# A minibinder against a DUF1801 domain-containing protein

The starting design is a helical minibinder of 63 residues, modelled against a DUF1801 domain-containing protein from Bacteroidota. Its third and fourth helices lie against the target's strands and loops. Every structure and binding effect described here comes from prediction, so each is an informed estimate that no experiment has checked.

Target sequence, possibly one domain of the protein: MLEDLNNFYLNKAEPERSVFMALRHIIINFDQEITEAWKYRMPCFCYRGKPFCYLWKDKVSEAPYLLVVKGGQIDHPSLVQGNRAKMKILPIDVAQDIPINEIKEVLTLAKALY

Starting design: QSFSEEEIEEFFRRNPEAREYYERARANPDEADPEIMAELFVDDEDASPILNYLADLLEELAQ

Predicted starting complex, target first:
Amino acid sequence: MLEDLNNFYLNKAEPERSVFMALRHIIINFDQEITEAWKYRMPCFCYRGKPFCYLWKDKVSEAPYLLVVKGGQIDHPSLVQGNRAKMKILPIDVAQDIPINEIKEVLTLAKALY
Amino acid sequence: QSFSEEEIEEFFRRNPEAREYYERARANPDEADPEIMAELFVDDEDASPILNYLADLLEELAQ
């Protein structure tokens, strides 16, 4: 479990490895009550003992994204629902700077729902 | 944590949508998508341990 979580981050080619590591850092440091777990073979960030968001990637393009657990309750231009019933994603373009401000806006809105 | 075949069958009996996903993903690795389980049980953290076990079984089969 801990080994699998570390391998998720370490067993990727650049630039995805650096992007996932930066996203991990942004989420963990967003709030001191956030913890990291390994669920469904994804990094799961929990707030108050409940899933808050995951890190994952598009199956075809391999583009990273944040999977926001309560995303369906959030109206934000950076969030995309697609075919999801309850969650939304914040897609990350590895060719651009990490959108730190948009990520923090979304995490702030999500946290308010807990 | 591990689960017996009886425990898994009881879980699938109570959660037919999980059985349907697991059987599909087991038969076709291209349909394995962990986000599906996370979304199906977003409101049910008690299911998380057995779902994690099932995800590990699917990964083991894909090797």

On the binder's helix 3, Pro34, Met37 and Ala38 gather around target Tyr40, while Glu35 and Glu39 reach toward the target loop running from Arg84 to Met87. Helix 4 also meets Tyr40, and brings acidic residues up to its neighbours, Lys39 and Arg41. A binder loop just before helix 3 touches target Lys59.

Each mutant is compared with the parent sequence, meaning the best design up to that point.

## Helices 3 and 4 around target Tyr40

What happens when binder Met37 to Leu is combined with Ser48 to Glu? Predicted binding is improved. Leu37, on helix 3, rests against target Tyr40 just as the methionine does. On helix 4, Ser48 only grazes target Lys39 and Tyr40, whereas the longer, negatively charged Glu48 lies along Lys39 and forms a salt bridge with it. That charge pair is a plausible source of the gain, though this mutant cannot separate the two changes. Both are carried forward in the new parent sequence.

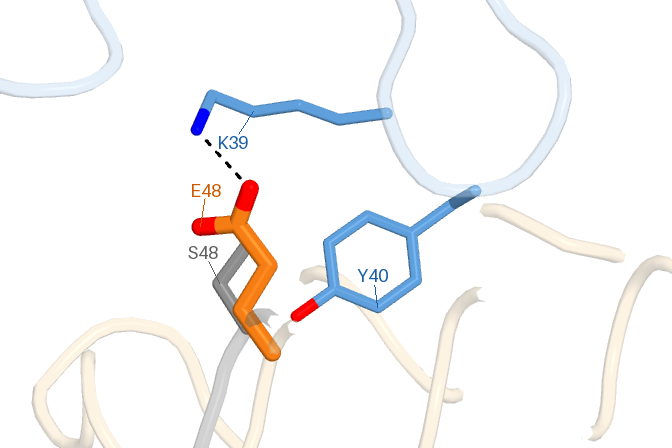
Binder Ser48 to Glu beside target Lys39 and Tyr40, with the old side chain in gray, the new one in orange and target residues in blue. The close-ups each come from a single predicted structure, whose polar contacts are dashed; the discussion ignores those that don't recur across predictions.

How does binder Glu35 to Ala, on helix 3, fare? It scores about level with the parent sequence, which stays in place. The glutamate touches target Met42 and Leu67, hydrogen-bonds to Tyr65 and forms a salt bridge with Arg84. Alanine keeps only the Met42 contact, while binder Asp33 gains a hydrogen bond to target Trp56. The lost polar contacts may be worth little more than the cost of pulling their charged groups out of water, or the new bond may compensate.

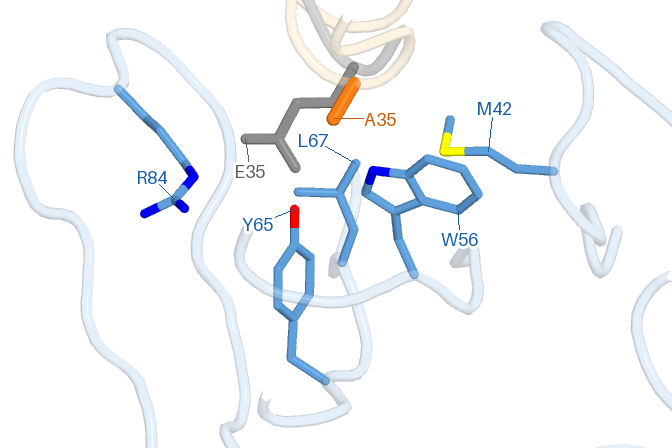
Binder Glu35 to Ala, with target Met42, Trp56, Tyr65, Leu67 and Arg84.

What does binder Leu51 to Lys do on helix 4? It is predicted to diminish binding and is dropped. Both side chains touch target Tyr40, but the packing around that ring shifts: binder Pro34 and Leu37 lose contact with it as Asn52 and Ala55 gain contact. A long, positive side chain probably sits poorly here, with target Lys39 and Arg41 on either side of the tyrosine.

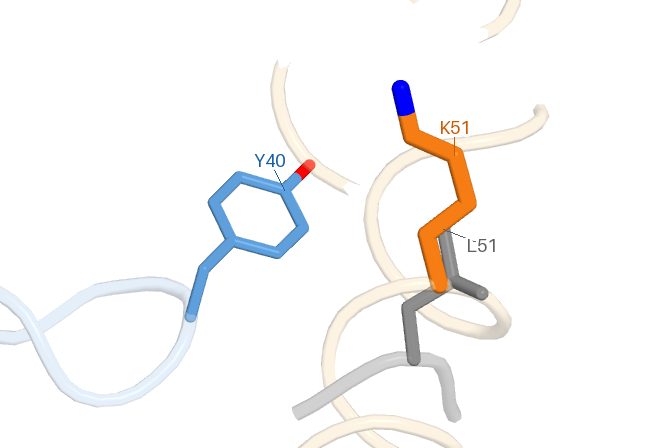
Binder Leu51 to Lys next to target Tyr40.

Further along helix 4, what comes of binder Glu59 to Gln? Predicted binding is essentially unchanged, and Glu59 stays. Glutamine has a similar shape without the charge, so it still leans on target Arg41 but loses the salt bridge. Binder Asp56 also pairs with that arginine, which may make a second acid dispensable.

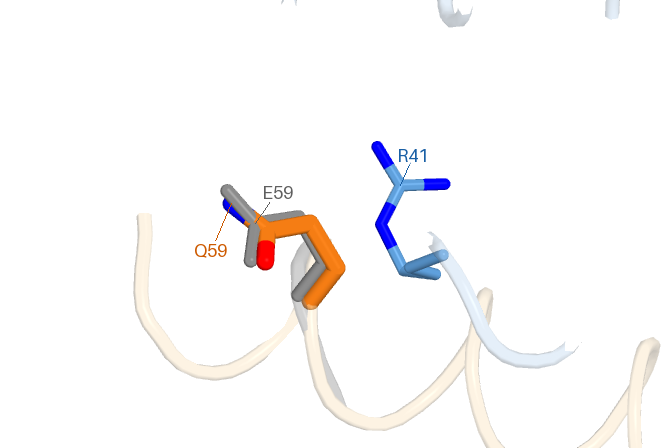
Binder Glu59 to Gln alongside target Arg41.

## The target's Arg84 to Met87 loop and Lys59

How does the interface respond to binder Glu39 to Trp, on helix 3? Predicted affinity is lower, and the change is discarded. Glu39 fits against target Arg84, Ala85, Lys86 and Met87, and hydrogen-bonds to the backbone of the last three. A carboxylate is well suited to accepting bonds from several backbone NH groups at once. Tryptophan touches Arg84 and Met87 but makes none of these bonds, which likely explains the loss.

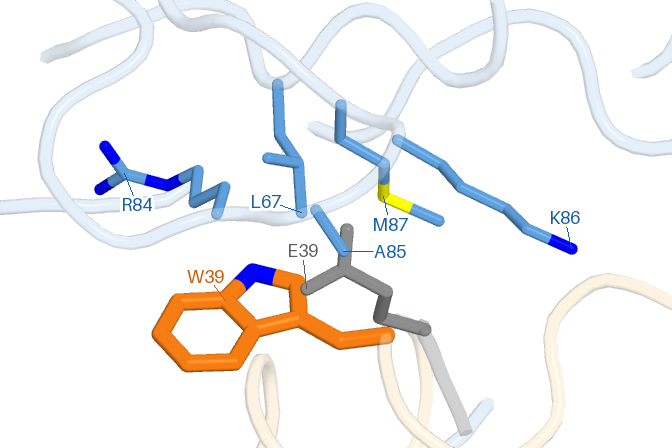
Binder Glu39 to Trp, with target Leu67, Arg84, Ala85, Lys86 and Met87.

What about binder Glu31 to Tyr, in the loop before helix 3? The score hardly differs, so the parent sequence stands. Old and new side chains alike only brush target Lys59, suggesting that this position is too peripheral for a charge or a ring to matter much. The bond from binder Asp33 to target Trp56 appears again, with no evident benefit.

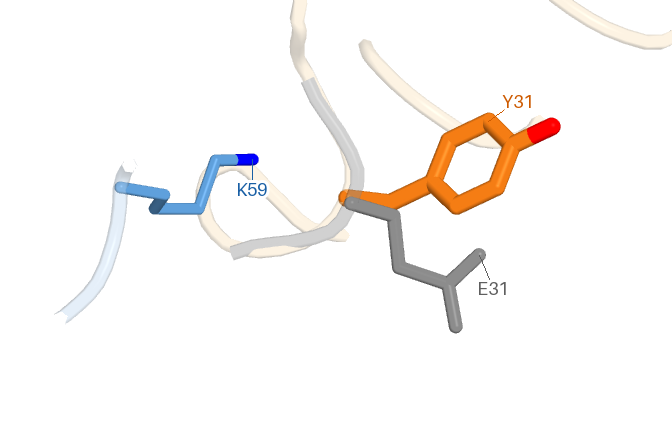
Binder Glu31 to Tyr near target Lys59.

Next door, what is the effect of binder Ala32 to Thr? Predicted affinity stays about the same, and the change is not kept. The backbone of Ala32 hydrogen-bonds to target Lys59. With threonine that bond disappears, but the backbone of binder Glu31 forms one instead. The loop seems able to offer the lysine an alternative partner.

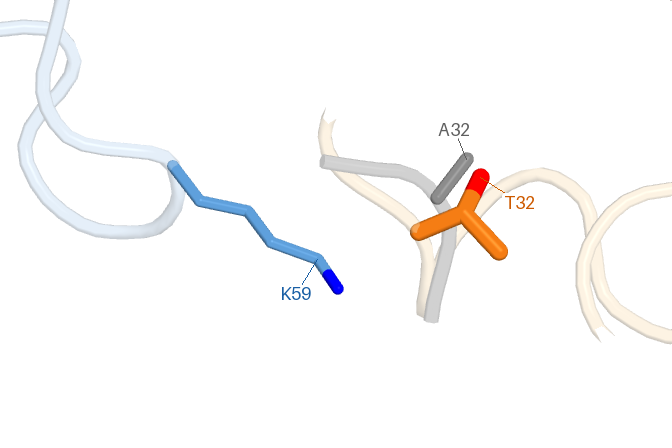
Binder Ala32 to Thr near target Lys59.

Back on helix 3, how does binder Glu39 to Ile compare? It scores far below the parent sequence and is rejected. Of the four target loop residues that glutamate touches, isoleucine reaches only Arg84. Its branched hydrocarbon side chain cannot hydrogen-bond, so the loop backbone presumably loses its partner with little packing gained in return.

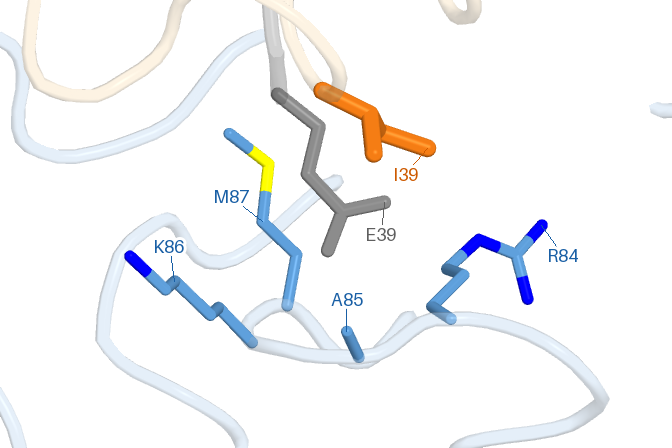
Binder Glu39 to Ile facing target Arg84, Ala85, Lys86 and Met87.

## Helix 4 along target Lys39, Tyr40 and Arg41

What follows from pairing binder Leu51 to Phe with Asp56 to Glu? Predicted binding is greatly reduced, and neither change is kept. Phe51 still touches target Tyr40. Asp56 forms a salt bridge with target Arg41, although it also lies near the like charge of target Asp4, whereas Glu56 has no stable contact with the target. The bulkier ring may crowd the interface, or the longer acid may simply miss its partner. With both changes present, the blame cannot be assigned.

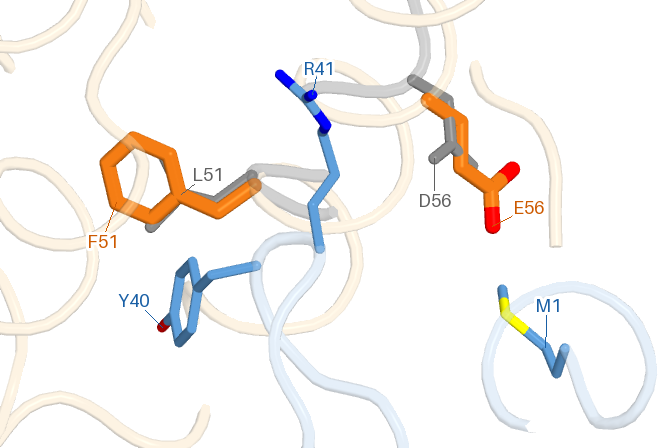
Binder Leu51 to Phe and Asp56 to Glu, with target Met1, Tyr40 and Arg41.

What does reversing a charge, binder Glu48 to Arg, do? This mutant is inferior by the score, by a wide margin, so Glu48 remains. Arginine still lies against target Lys39, but the salt bridge gives way to two positive charges side by side. Since packing persists, charge is the likely cause, which supports a role for the Glu48 salt bridge in the earlier gain.

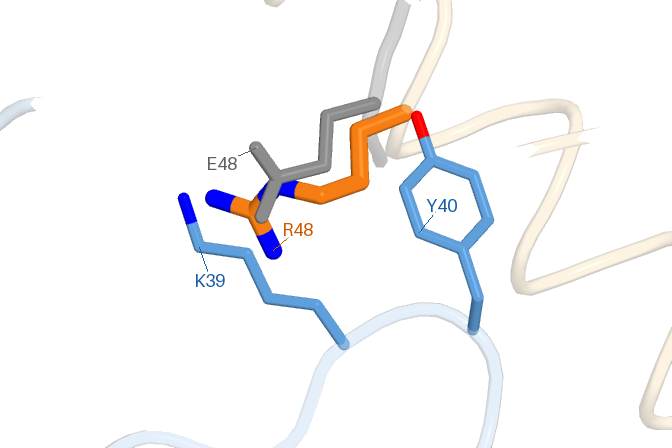
Binder Glu48 to Arg beside target Lys39 and Tyr40.

## Helix 3 and the loop that precedes it

Where does binder Glu39 to Phe lead? Predicted affinity is much lower, and the mutant is set aside. The ring touches only target Ala85 and makes none of the glutamate's backbone hydrogen bonds. Binder Asp43 also loses its salt bridge to target Lys86, so the disturbance appears to extend to a neighbouring contact with the same loop.

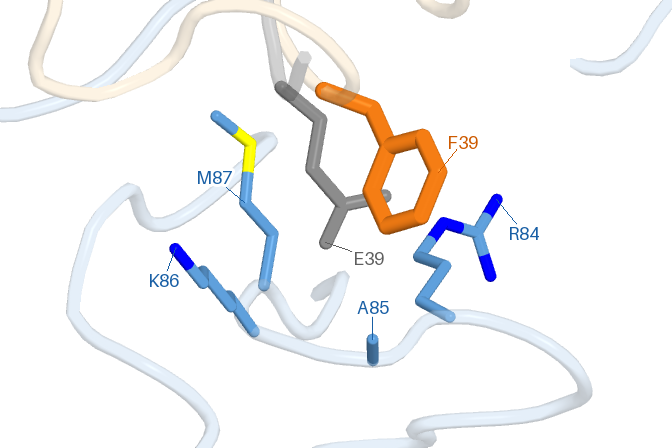
Binder Glu39 to Phe facing target Arg84, Ala85, Lys86 and Met87.

How do binder Glu39 to Tyr and Glu48 to Met perform together? The pair scores far below the parent sequence and is dropped. The prediction cannot place this mutant reliably on the target, so its contacts cannot be read. It removes both the carboxylate that bonds to the target loop and the one that pairs with target Lys39, and either loss could contribute.

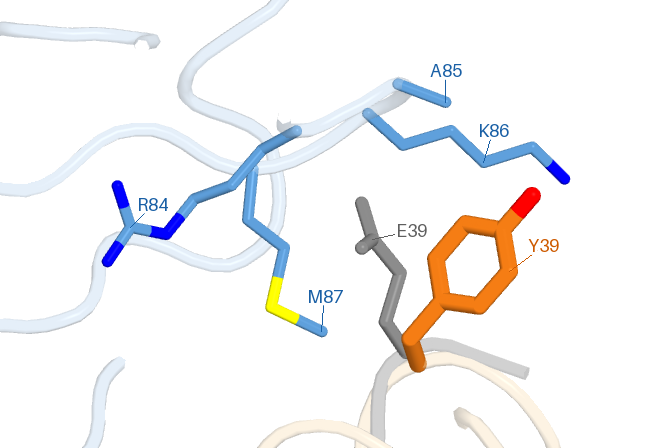
Binder Glu39 to Tyr, with target Arg84, Ala85, Lys86 and Met87.

What is the result of binder Glu39 to Leu? Predicted binding is reduced, and the glutamate is retained. Leucine touches target Arg84 and Met87 but cannot bond to the backbone. Like tryptophan, it costs less than isoleucine or phenylalanine, perhaps because it keeps contact with both ends of that stretch. Every replacement tried here lacks the carboxylate, and none matches it.

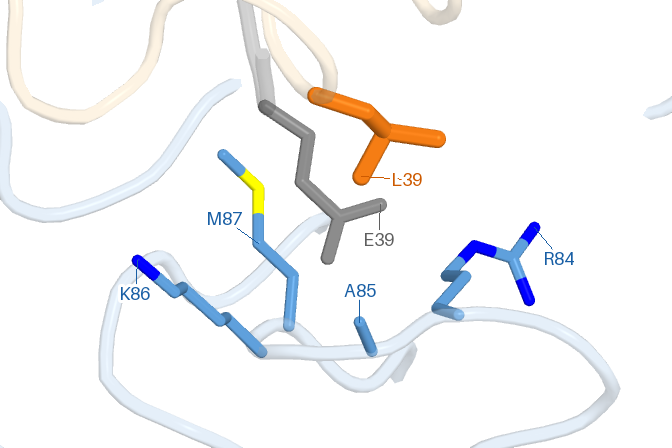
Binder Glu39 to Leu facing target Arg84, Ala85, Lys86 and Met87.

In the binder loop, what does Asp30 to Gln bring? Predicted binding is much the same, and the parent sequence continues. Asp30 hydrogen-bonds to target Lys59 through its backbone, while Gln30 makes only glancing contact. Giving up both that bond and a negative charge costs nothing clear, which suggests that this edge contributes little.

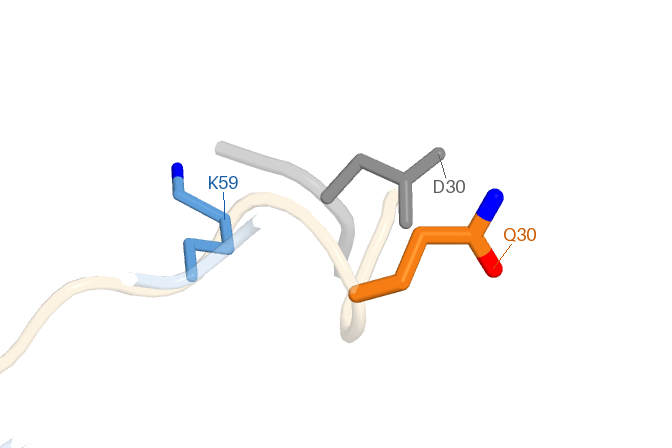
Binder Asp30 to Gln near target Lys59.

And binder Ala32 to Tyr? It is predicted to diminish binding, so Ala32 stays. The backbone hydrogen bond to target Lys59 survives, though binder Glu39 loses its packing against target Lys86. The local contacts do not explain the decline. Since threonine is tolerated, the much larger ring may be harder for the loop to accommodate.

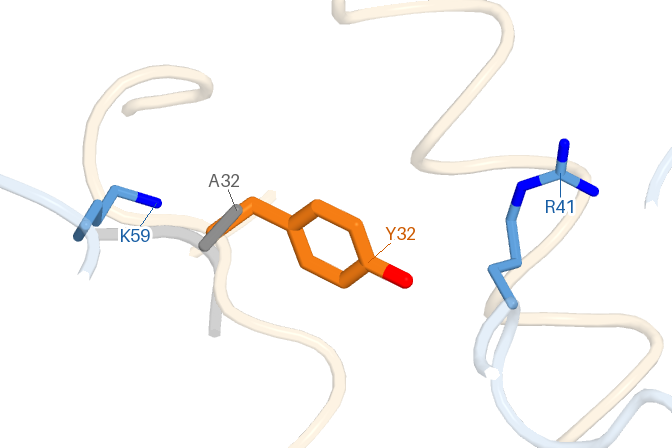
Binder Ala32 to Tyr, with target Arg41 and Lys59.

What happens with two shorter residues, binder Glu35 to Asp and Ala55 to Gly? The mutant scores roughly even with the parent sequence and does not replace it. Asp35 keeps the hydrogen bond to target Tyr65, the salt bridge with Arg84 and the contact with Leu67, but no longer touches Met42. On helix 4, Gly55 gives up most of the alanine's contact with target Arg41. The tolerance at position 35 agrees with the earlier alanine mutant.

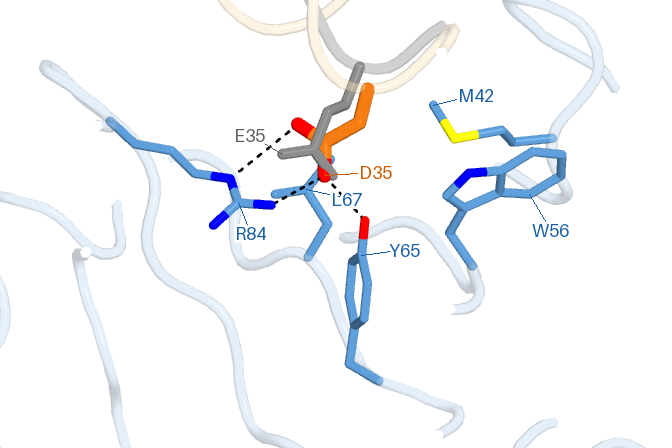
Binder Glu35 to Asp, with target Met42, Trp56, Tyr65, Leu67 and Arg84.

## Along helix 4

Near the binder's C-terminus, what is the effect of Leu61 to Glu? The mutant is superior by the score and becomes the parent sequence. Neither residue makes a lasting contact with the target, so the contacts offer no explanation. Added negative charge might suit a target face rich in lysine and arginine, or the change might affect the helix itself, but both ideas are speculation.

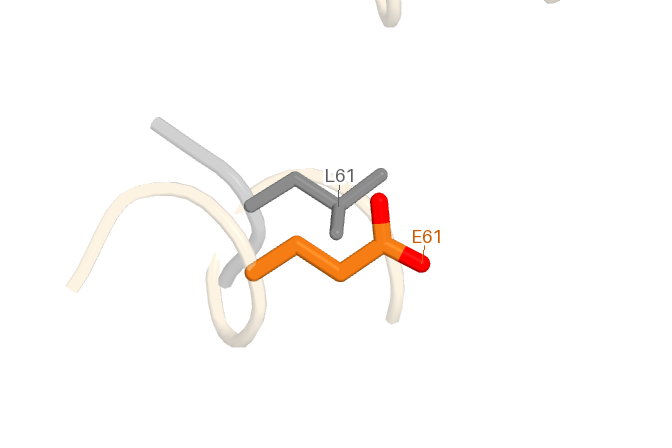
Binder Leu61 to Glu, with no target residue near enough to be drawn.

With Glu61 in place, how does binder Leu51 to Ala fare? It is predicted to boost binding and is carried forward. Alanine still touches target Tyr40, and binder Asn52 and Ala55 now pack against that residue too. Ala55 leaves target Arg41, binder Glu59 loses its salt bridge there, and binder Asp56 is no longer close to target Asp4.

A smaller side chain may let helix 4 settle more comfortably around the tyrosine, which is consistent with the poorer lysine and phenylalanine mutants. The new Asn52 and Ala55 contacts cannot be the whole reason, because they also appear with lysine.

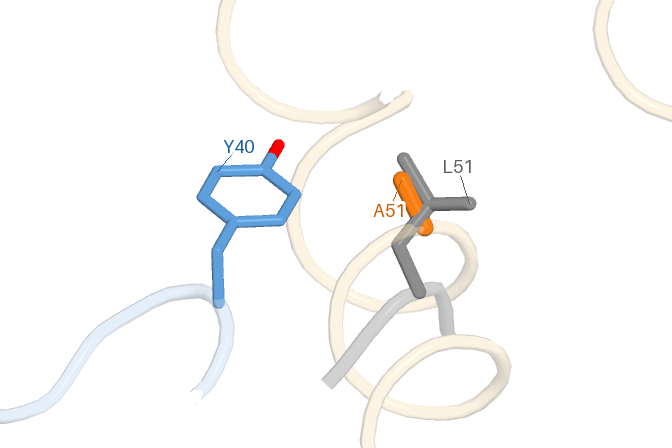
Binder Leu51 to Ala next to target Tyr40.

## The whole interface

The best design overall carries four changes: Met37 to Leu, Ser48 to Glu, Leu51 to Ala and Leu61 to Glu. It scores far above the starting design, and its interface is predicted with confidence.

Final design: QSFSEEEIEEFFRRNPEAREYYERARANPDEADPEILAELFVDDEDAEPIANYLADLLEEEAQ

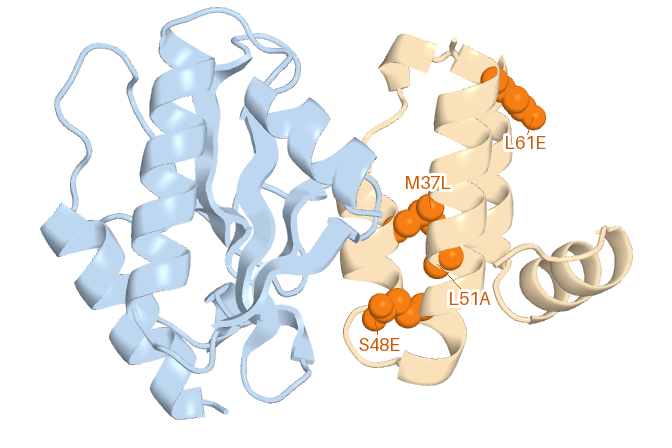
The whole final complex, with the target in pale blue, the binder in pale orange and the side chains that differ from the start as orange spheres.

The predictions favor a binder with two acidic anchors. Glu39 bonds to the backbone of target Ala85, Lys86 and Met87, with binder Val42 and Asp43 meeting the same loop, and Glu48 pairs with target Lys39. Target Tyr40 is best surrounded by compact side chains, with binder Leu37, Ala38, Asn52 and Ala55 around it and alanine preferred at position 51. Binder Asp56 is worth keeping opposite target Arg41, although it is never changed alone. Glutamate is favored over leucine at position 61, for reasons that remain unclear.

Binder positions 30, 31, 35 and 59 tolerate the replacements tried, even where these remove a hydrogen bond or salt bridge. The predictions weigh against hydrophobic or aromatic side chains at binder position 39, positive charge at 48 or 51, a large ring at 32, and the combination of Phe51 with Glu56.